User: The target is an AlpA family transcriptional regulator from Vibrionaceae, possibly just one domain: MGASSKTNLELDRIVREEERRAITAVSRTQAWRLEKRGQFPQRVKLGGSHAVGWRLSEIMAWVESRGAGHE

The starting antibody Fv is: VH: EVQLVQSGAEVKKPGESLRISCKGSGYTFPVEYYTWVRQMPGKGLEWMGRILLVYSVTNYSPSFQGHVTISADKSISTAYLQWSSLKASDTAMYYCARTIMGGSYNFAYWGQGTLVTVSS VL: DIQMTQSPSSLSASVGDRVTITCRASQSIDDFLNWYQQKPGKAPKLLIYAASSLQSGVPSRFSGSGSGTDFTLTISSLQPEDFATYYCQQYYDGNLWTFGQGTKVEIK

In silico complex, binder last:
């Protein structure tokens, strides 16, 4: 209920691999390793398909937990 | 050490409201989920939903959507599970679990459980 | 959505026995599988994460294996304190965790 309300309300959506990689700056392989260990936002299934993505709010929270992000 | 402490057992009547809580102690973590799991008497574990504490973003199991509300107060590291109108079928043990993204933490932290009994 | 089926539903074994519990997913979940132990009246305790990684503080007699759809929890030498119900749980779908129905292990 704090300063993060804008992120929750306006920007939350599902992002796919290419956008996830652009935001987090970690490779597909590294993200997969971290995710399996519970150290990365969990993937979500897109309804009725094998496709997966990540919730933007979770990705942004993860990036914030790493400080200013990767350079 | 990370610990989760849940509120005490509840005895309620059908139609009454109830809010139970789960408070995290130890480190303050910038990125964490609180997850609620139901276990009906003699049955297995059922995931109810979770909340990302920092942004109060919730995600519900379809089975519980609209029946319960998950909320949190991040200033005191506390998650809540709330019913506006309890049913007898809500009689169960309710566990909270804490998942911390980033670092070296994993799916290891569970509260002691809150027994909710709903009877006429 | 993703269903987890455990086998067997229950078993009886003697102290020192090797115990094997299996879990099958209705679709591939890669390695995104946890194993929990639950004793009566207690919260579940994480034993194994990522299919085969042993959680800190868990005795080395517990091990996990498998990938894709078929997973196994093994207790190499059953101890009296291992009397419990064991659950597998997928976390491949972050929108809906699902648990297996449980396997009750009884000590003869």

Where is the site?

Model: It spans helical residues including W32, E35, K36, R37, E58, A61 and W62, and loop residues including G38 to F40, Q42 to K45, V52 and R55. Binder residues carry VH or VL, numbered sequentially along each chain; unlabelled residues are the target's. All structures and mutation effects here are computed, not measured. Each candidate is built on and compared with the incumbent, the best design so far.

User: Could VH M101→S / VL F32→A cost the binder some of its predicted grip?

Model: Yes, the predicted grip loosens. Both hydrophobic side chains shrink, but neither this candidate nor the start has a reliable pose, so contacts cannot explain the loss.

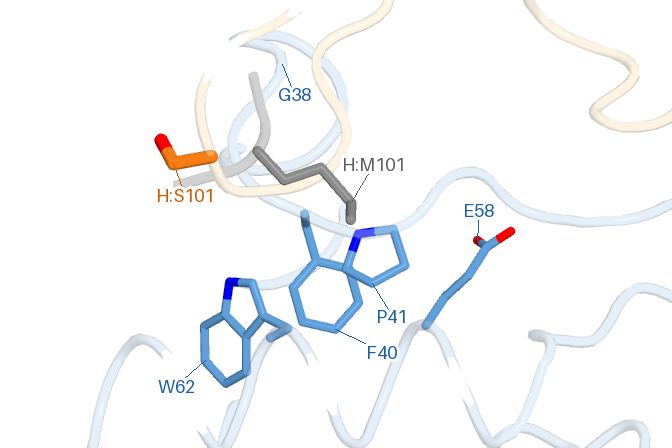
VH M101→S near F40 and W62, with the old side chain gray, the new one orange and target residues blue. Only one of the repeated predictions is pictured each time, with dashes for its possible hydrogen bonds; the text goes by what most predictions agree on, which may be fewer bonds.

User: Would VH S104→D / VH F107→L make the binder better?

Model: Probably not; it is predicted to be worse. CDR-H3 gains a negative charge and loses an aromatic ring, but its placement remains too uncertain to say why that hurts.

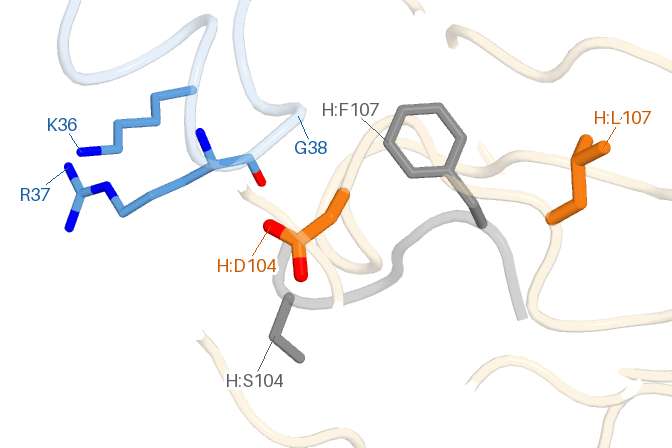
VH S104→D / VH F107→L near K36, R37 and G38, with the old binder laid onto the new pose.

User: Relative to the incumbent, is VL D93→Y a tighter or a looser binder?

Model: Tighter, by prediction, and it becomes the incumbent. A credible pose emerges, with this CDR-L3 tyrosine against K45 and V52. Its ring plausibly covers the valine and the lysine's hydrocarbon stem better than a short, charged aspartate can.

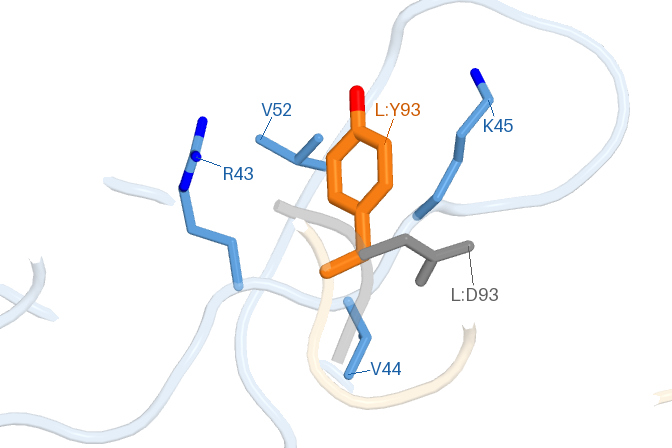
VL D93→Y beside R43, K45 and V52.

User: Predict the direction in which VH R50→D / VL Y93→W shifts affinity.

Model: Downward; predicted affinity drops, and the pose becomes uncertain. VH R50 in CDR-H2 had a hydrogen bond to Q42 and a salt bridge with E58, which aspartate could repel. Tryptophan may also fit poorly against K45 and V52, so either could be responsible.

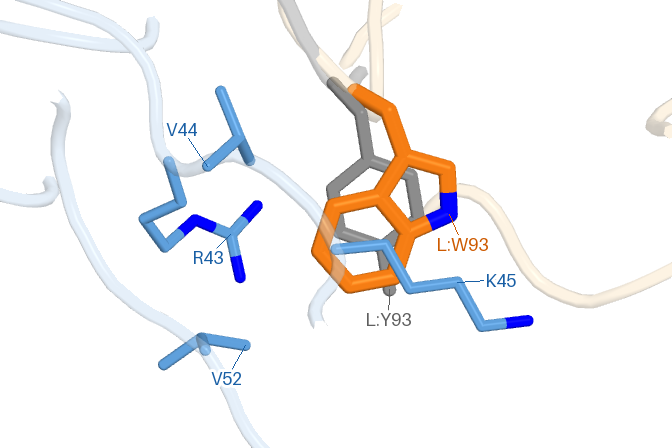
VL Y93→W beside R43, K45 and V52.

User: Might VH Y55→N be expected to bind more poorly?

Model: Yes, poorer binding is expected. The CDR-H2 tyrosine rests on S57 and A61, whereas asparagine only hydrogen-bonds to S57. VL Y91 gains contact with K36, but VH N59 loses its bond to R55. A small polar group seems a poor substitute for the ring.

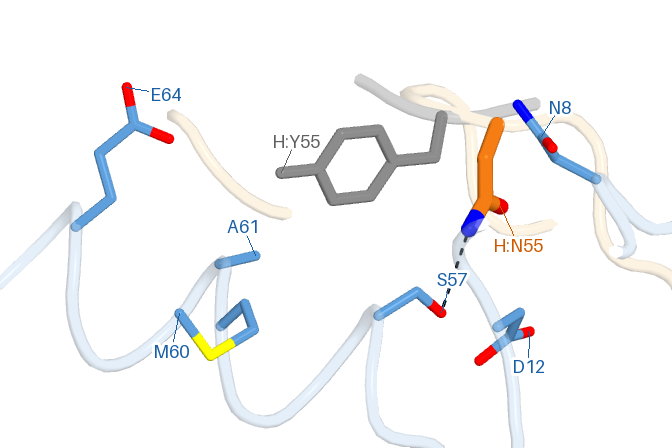
VH Y55→N near S57 and A61.

User: Thinking about VH Y55→L / VH V57→I. Worth it?

Model: Probably not; binding is predicted to fall. Leucine touches L9 and S57 but misses A61, while isoleucine meets R55 as valine did. The VH N59 bond to R55 disappears, as do VH Y105's contacts with G38 and the F40 backbone. Hydrophobicity alone may not replace tyrosine's shape, though the second mutation clouds that inference.

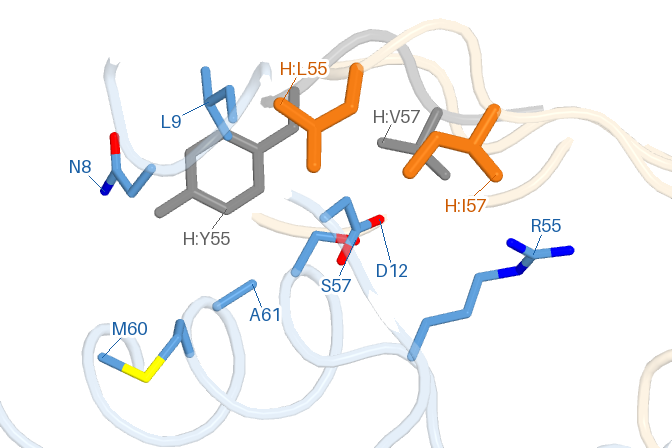
VH Y55→L / VH V57→I near L9, R55, S57 and A61.

User: Could VL D31→W / VL Y91→T weaken the modelled grip?

Model: Yes, the modelled grip loosens sharply, leaving no dependable pose. VL D31 in CDR-L1 had a salt bridge with K36, and the backbone of VL Y91 in CDR-L3 bonded to Q42. Added bulk at one position or lost bulk at the other could disturb this patch.

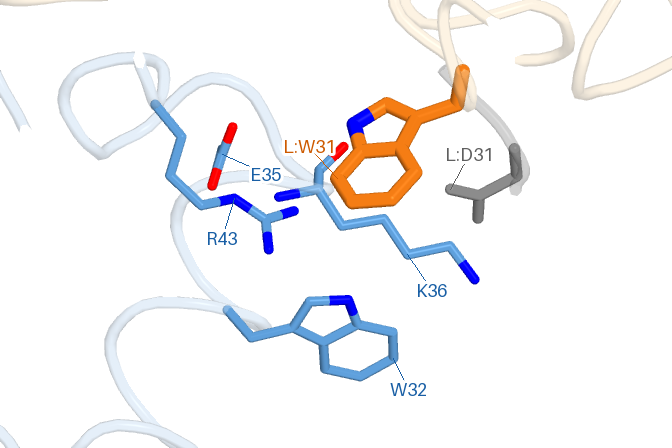
VL D31→W near W32, E35 and K36.

User: Would VH Y105→S / VL F32→Y improve the binder?

Model: Probably not; predicted binding is about unchanged, so the incumbent stays. In CDR-H3, serine gives up tyrosine's packing on G38, F40 and Q42 and its bond to the F40 backbone, merely grazing R37. The new CDR-L1 tyrosine keeps E35 and K36, loses W32, and hydrogen-bonds to E35 and R43, while VL Y91 gains K36. Gains and losses may cancel.

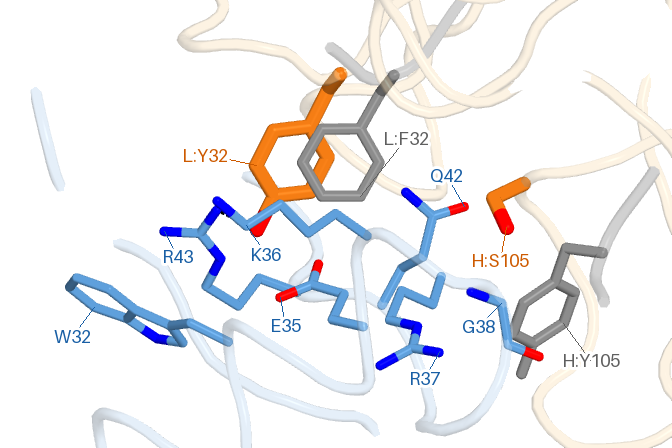
VH Y105→S / VL F32→Y among W32, E35, K36, G38 and R43.

User: Is VH M101→V tighter or looser than the incumbent?

Model: Much looser, by prediction. The CDR-H3 methionine lies against Q39, F40, P41 and W62; with valine, no trustworthy pose remains. Branching next to the backbone may suit this loop badly.

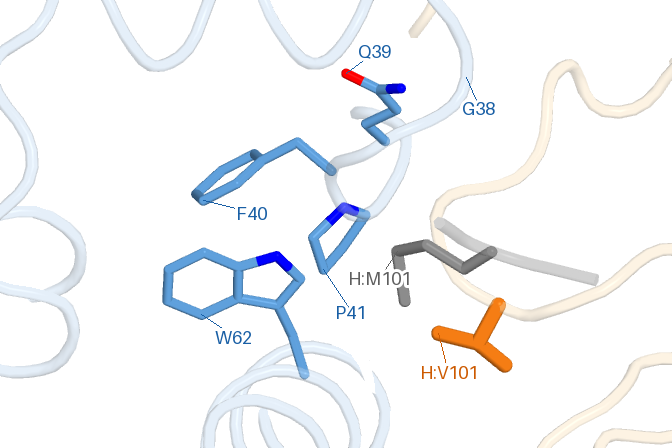
VH M101→V near Q39, F40 and W62, with the variant laid onto the earlier pose.

User: Which way does VL N95→A shift predicted affinity?

Model: Steeply downward, and the pose becomes unreliable. This CDR-L3 asparagine packs against V44 and hydrogen-bonds to the K45 backbone. Alanine has no amide for that bond, which probably helps align the two loops.

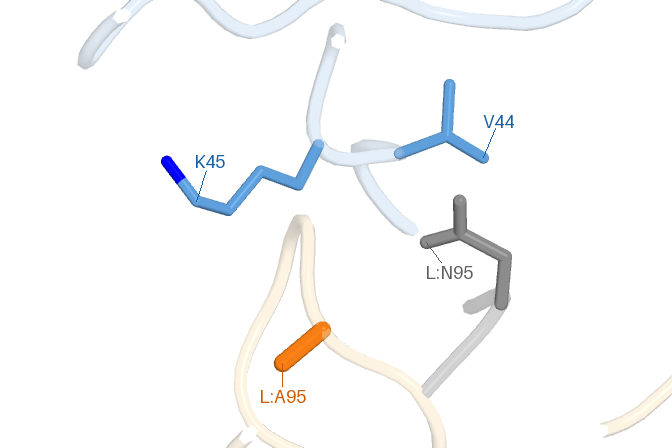
VL N95→A beside V44 and K45, with the variant laid onto the earlier pose.

User: Might VL D31→S be expected to bind more poorly?

Model: No; it is predicted to bind better and becomes the incumbent. Serine makes no consistent contact, but neighbouring VL D30 takes over the salt bridge with K36. One acid may be enough for that lysine.

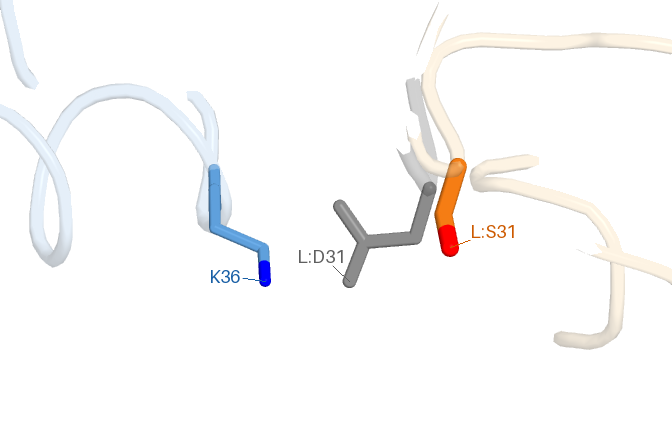
VL D31→S near K36.

User: Thinking about VH Y105→V / VL Y92→F. Worth it?

Model: Probably, yes. A gain in binding is predicted, and both carry forward. Valine only brushes R37, giving up G38, Q42 and the F40 backbone bond. The CDR-L3 phenylalanine keeps tyrosine's contact with W32 and adds a bond from its backbone to R43. That may help, but neither mutation is tested alone.

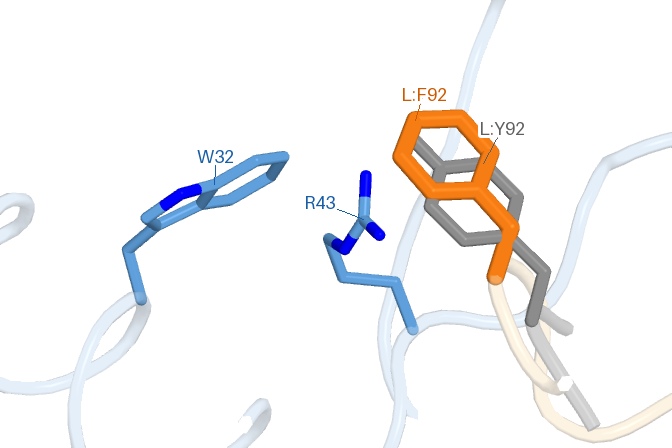
VL Y92→F beside W32 and R43.

User: Could VH M101→G / VL Y93→D cost some predicted grip?

Model: Yes, the predicted grip loosens. Glycine abandons Q39, F40 and W62. Aspartate barely reaches Q42 and K45 and loses V52, while VL L96 also leaves K45. New contacts elsewhere with R55, Q42 and K36 do not compensate. This fits the earlier preference for VL Y93, though glycine may contribute.

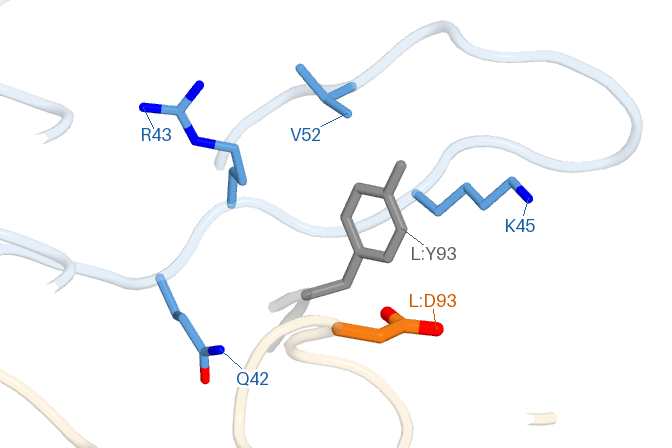
VL Y93→D near Q42, K45 and V52.

User: Would VL Y91→A make the binder better?

Model: Probably not; the prediction is far worse, with no reliable pose. The tyrosine packs against K36 and bonds to that residue's backbone, while its own backbone bonds to Q42. It seems to brace two parts of the site, which could also explain the result with threonine here.

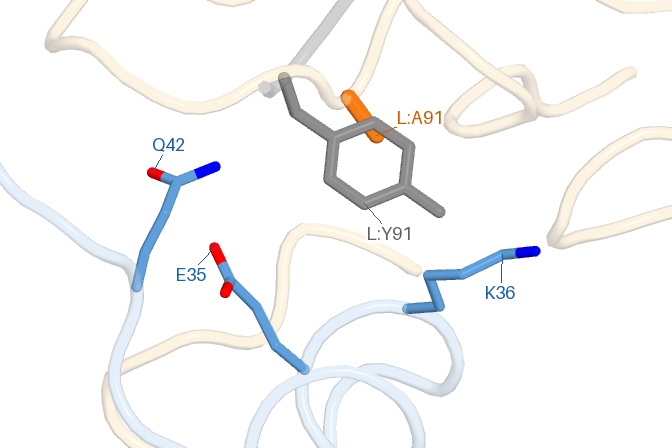
VL Y91→A near E35, K36 and Q42.

User: Is VH M101→E / VH F107→L tighter or looser than the incumbent?

Model: Tighter, by prediction, and both join the incumbent. Methionine's contacts with Q39, F40 and W62 vanish, and neither new residue steadily touches the target. Instead, VH P30 meets E64, VH L52 meets A61, and the VH T58 backbone bonds to R55. The gain may come indirectly from VH settling differently, so methionine's packing is evidently dispensable here.

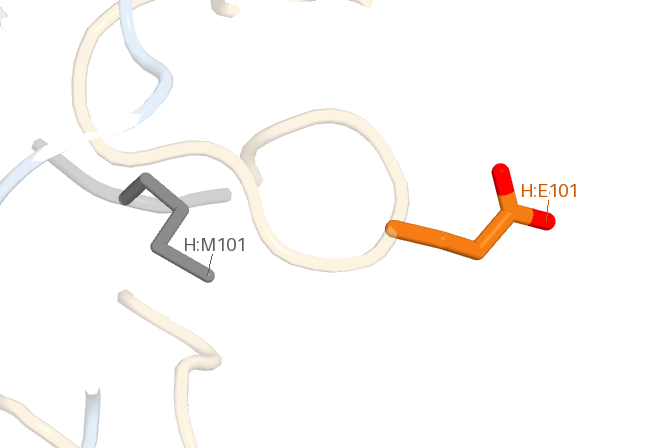
VH M101→E, with the old binder laid onto the new pose and no target residue close enough to draw.

User: Predict how VH N59→Q / VL F32→Q shifts affinity.

Model: Downward; predicted affinity drops a long way. The CDR-H2 glutamine rests on R55 instead of bonding to E58. The CDR-L1 glutamine keeps K36 and bonds to the E35 backbone, but loses W32, as does VL D30. The VH T58 bond to R55 also goes, though VH N106 gains one to the R37 backbone. Either mutation could drive the loss.

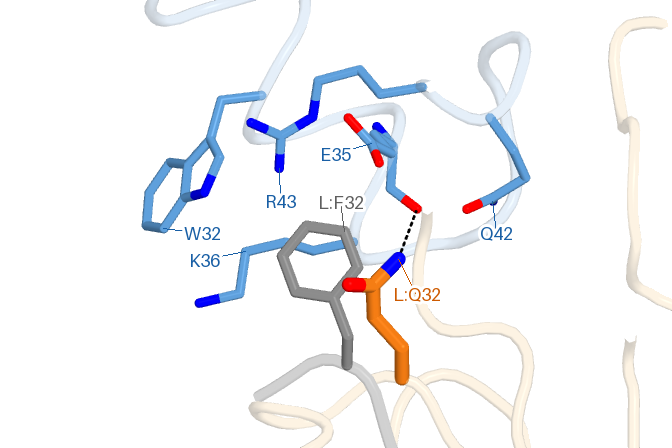
VL F32→Q near W32, E35 and K36.

User: Might VH R50→N / VL G94→A be expected to bind more poorly?

Model: Yes, poorer binding is expected. Asparagine loses the E58 salt bridge, and VH contacts with A61, W62 and E64 fall away. The CDR-L3 alanine keeps glycine's backbone bond to R43 and adds packing on Q42 and V44. Losing arginine is the likelier cause, though it is not isolated.

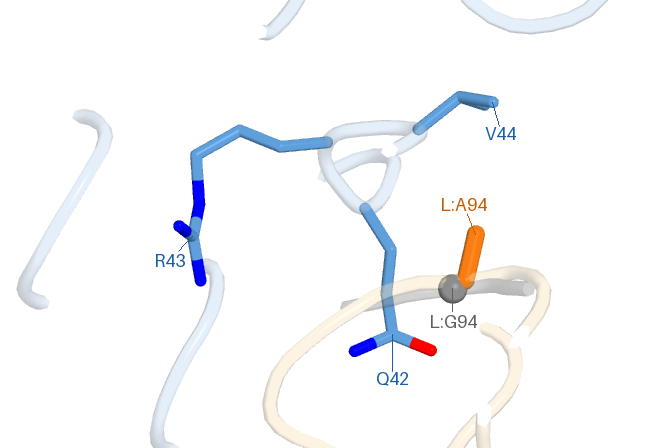
VL G94→A beside Q42, R43 and V44.

User: Which design is best overall?

Model: The one carrying VH M101→E / VH Y105→V / VH F107→L / VL D31→S / VL Y92→F / VL D93→Y. It has a confident modelled interface and is predicted to bind far better than the start.

Its sequence is: VH: EVQLVQSGAEVKKPGESLRISCKGSGYTFPVEYYTWVRQMPGKGLEWMGRILLVYSVTNYSPSFQGHVTISADKSISTAYLQWSSLKASDTAMYYCARTIEGGSVNLAYWGQGTLVTVSS VL: DIQMTQSPSSLSASVGDRVTITCRASQSIDSFLNWYQQKPGKAPKLLIYAASSLQSGVPSRFSGSGSGTDFTLTISSLQPEDFATYYCQQYFYGNLWTFGQGTKVEIK

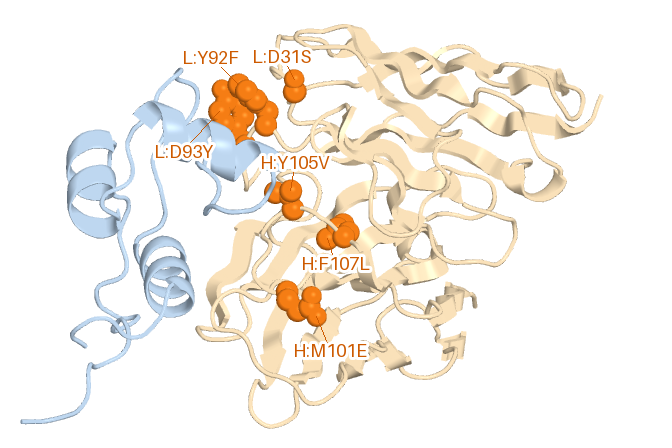
The final complex, with the target pale blue, the binder pale orange and side chains that differ from the start as orange spheres.

User: What does this target want from a binder?

Model: The predictions favor a CDR-L3 fitted along Q42 to K45. Single mutations support tyrosine at VL 91 against K36, tyrosine at VL 93 over K45 and V52, and asparagine at VL 95 for the K45 backbone. Around W32 and K36, the best model uses the rings of VL F32 and VL F92 and one acid, VL D30, beside a small, neutral VL S31.

On VH, they favor tyrosine at 55 against S57 and A61 and, on evidence from paired mutations, arginine at 50 and asparagine at 59 facing E58. VH 105 needs no aromatic ring.

They disfavor shrinking VL Y91, VL N95 or VH Y55, aspartate at VL 93 and valine at VH 101, and less certainly, removing the positive charge at VH 50 or the ring at VL 32.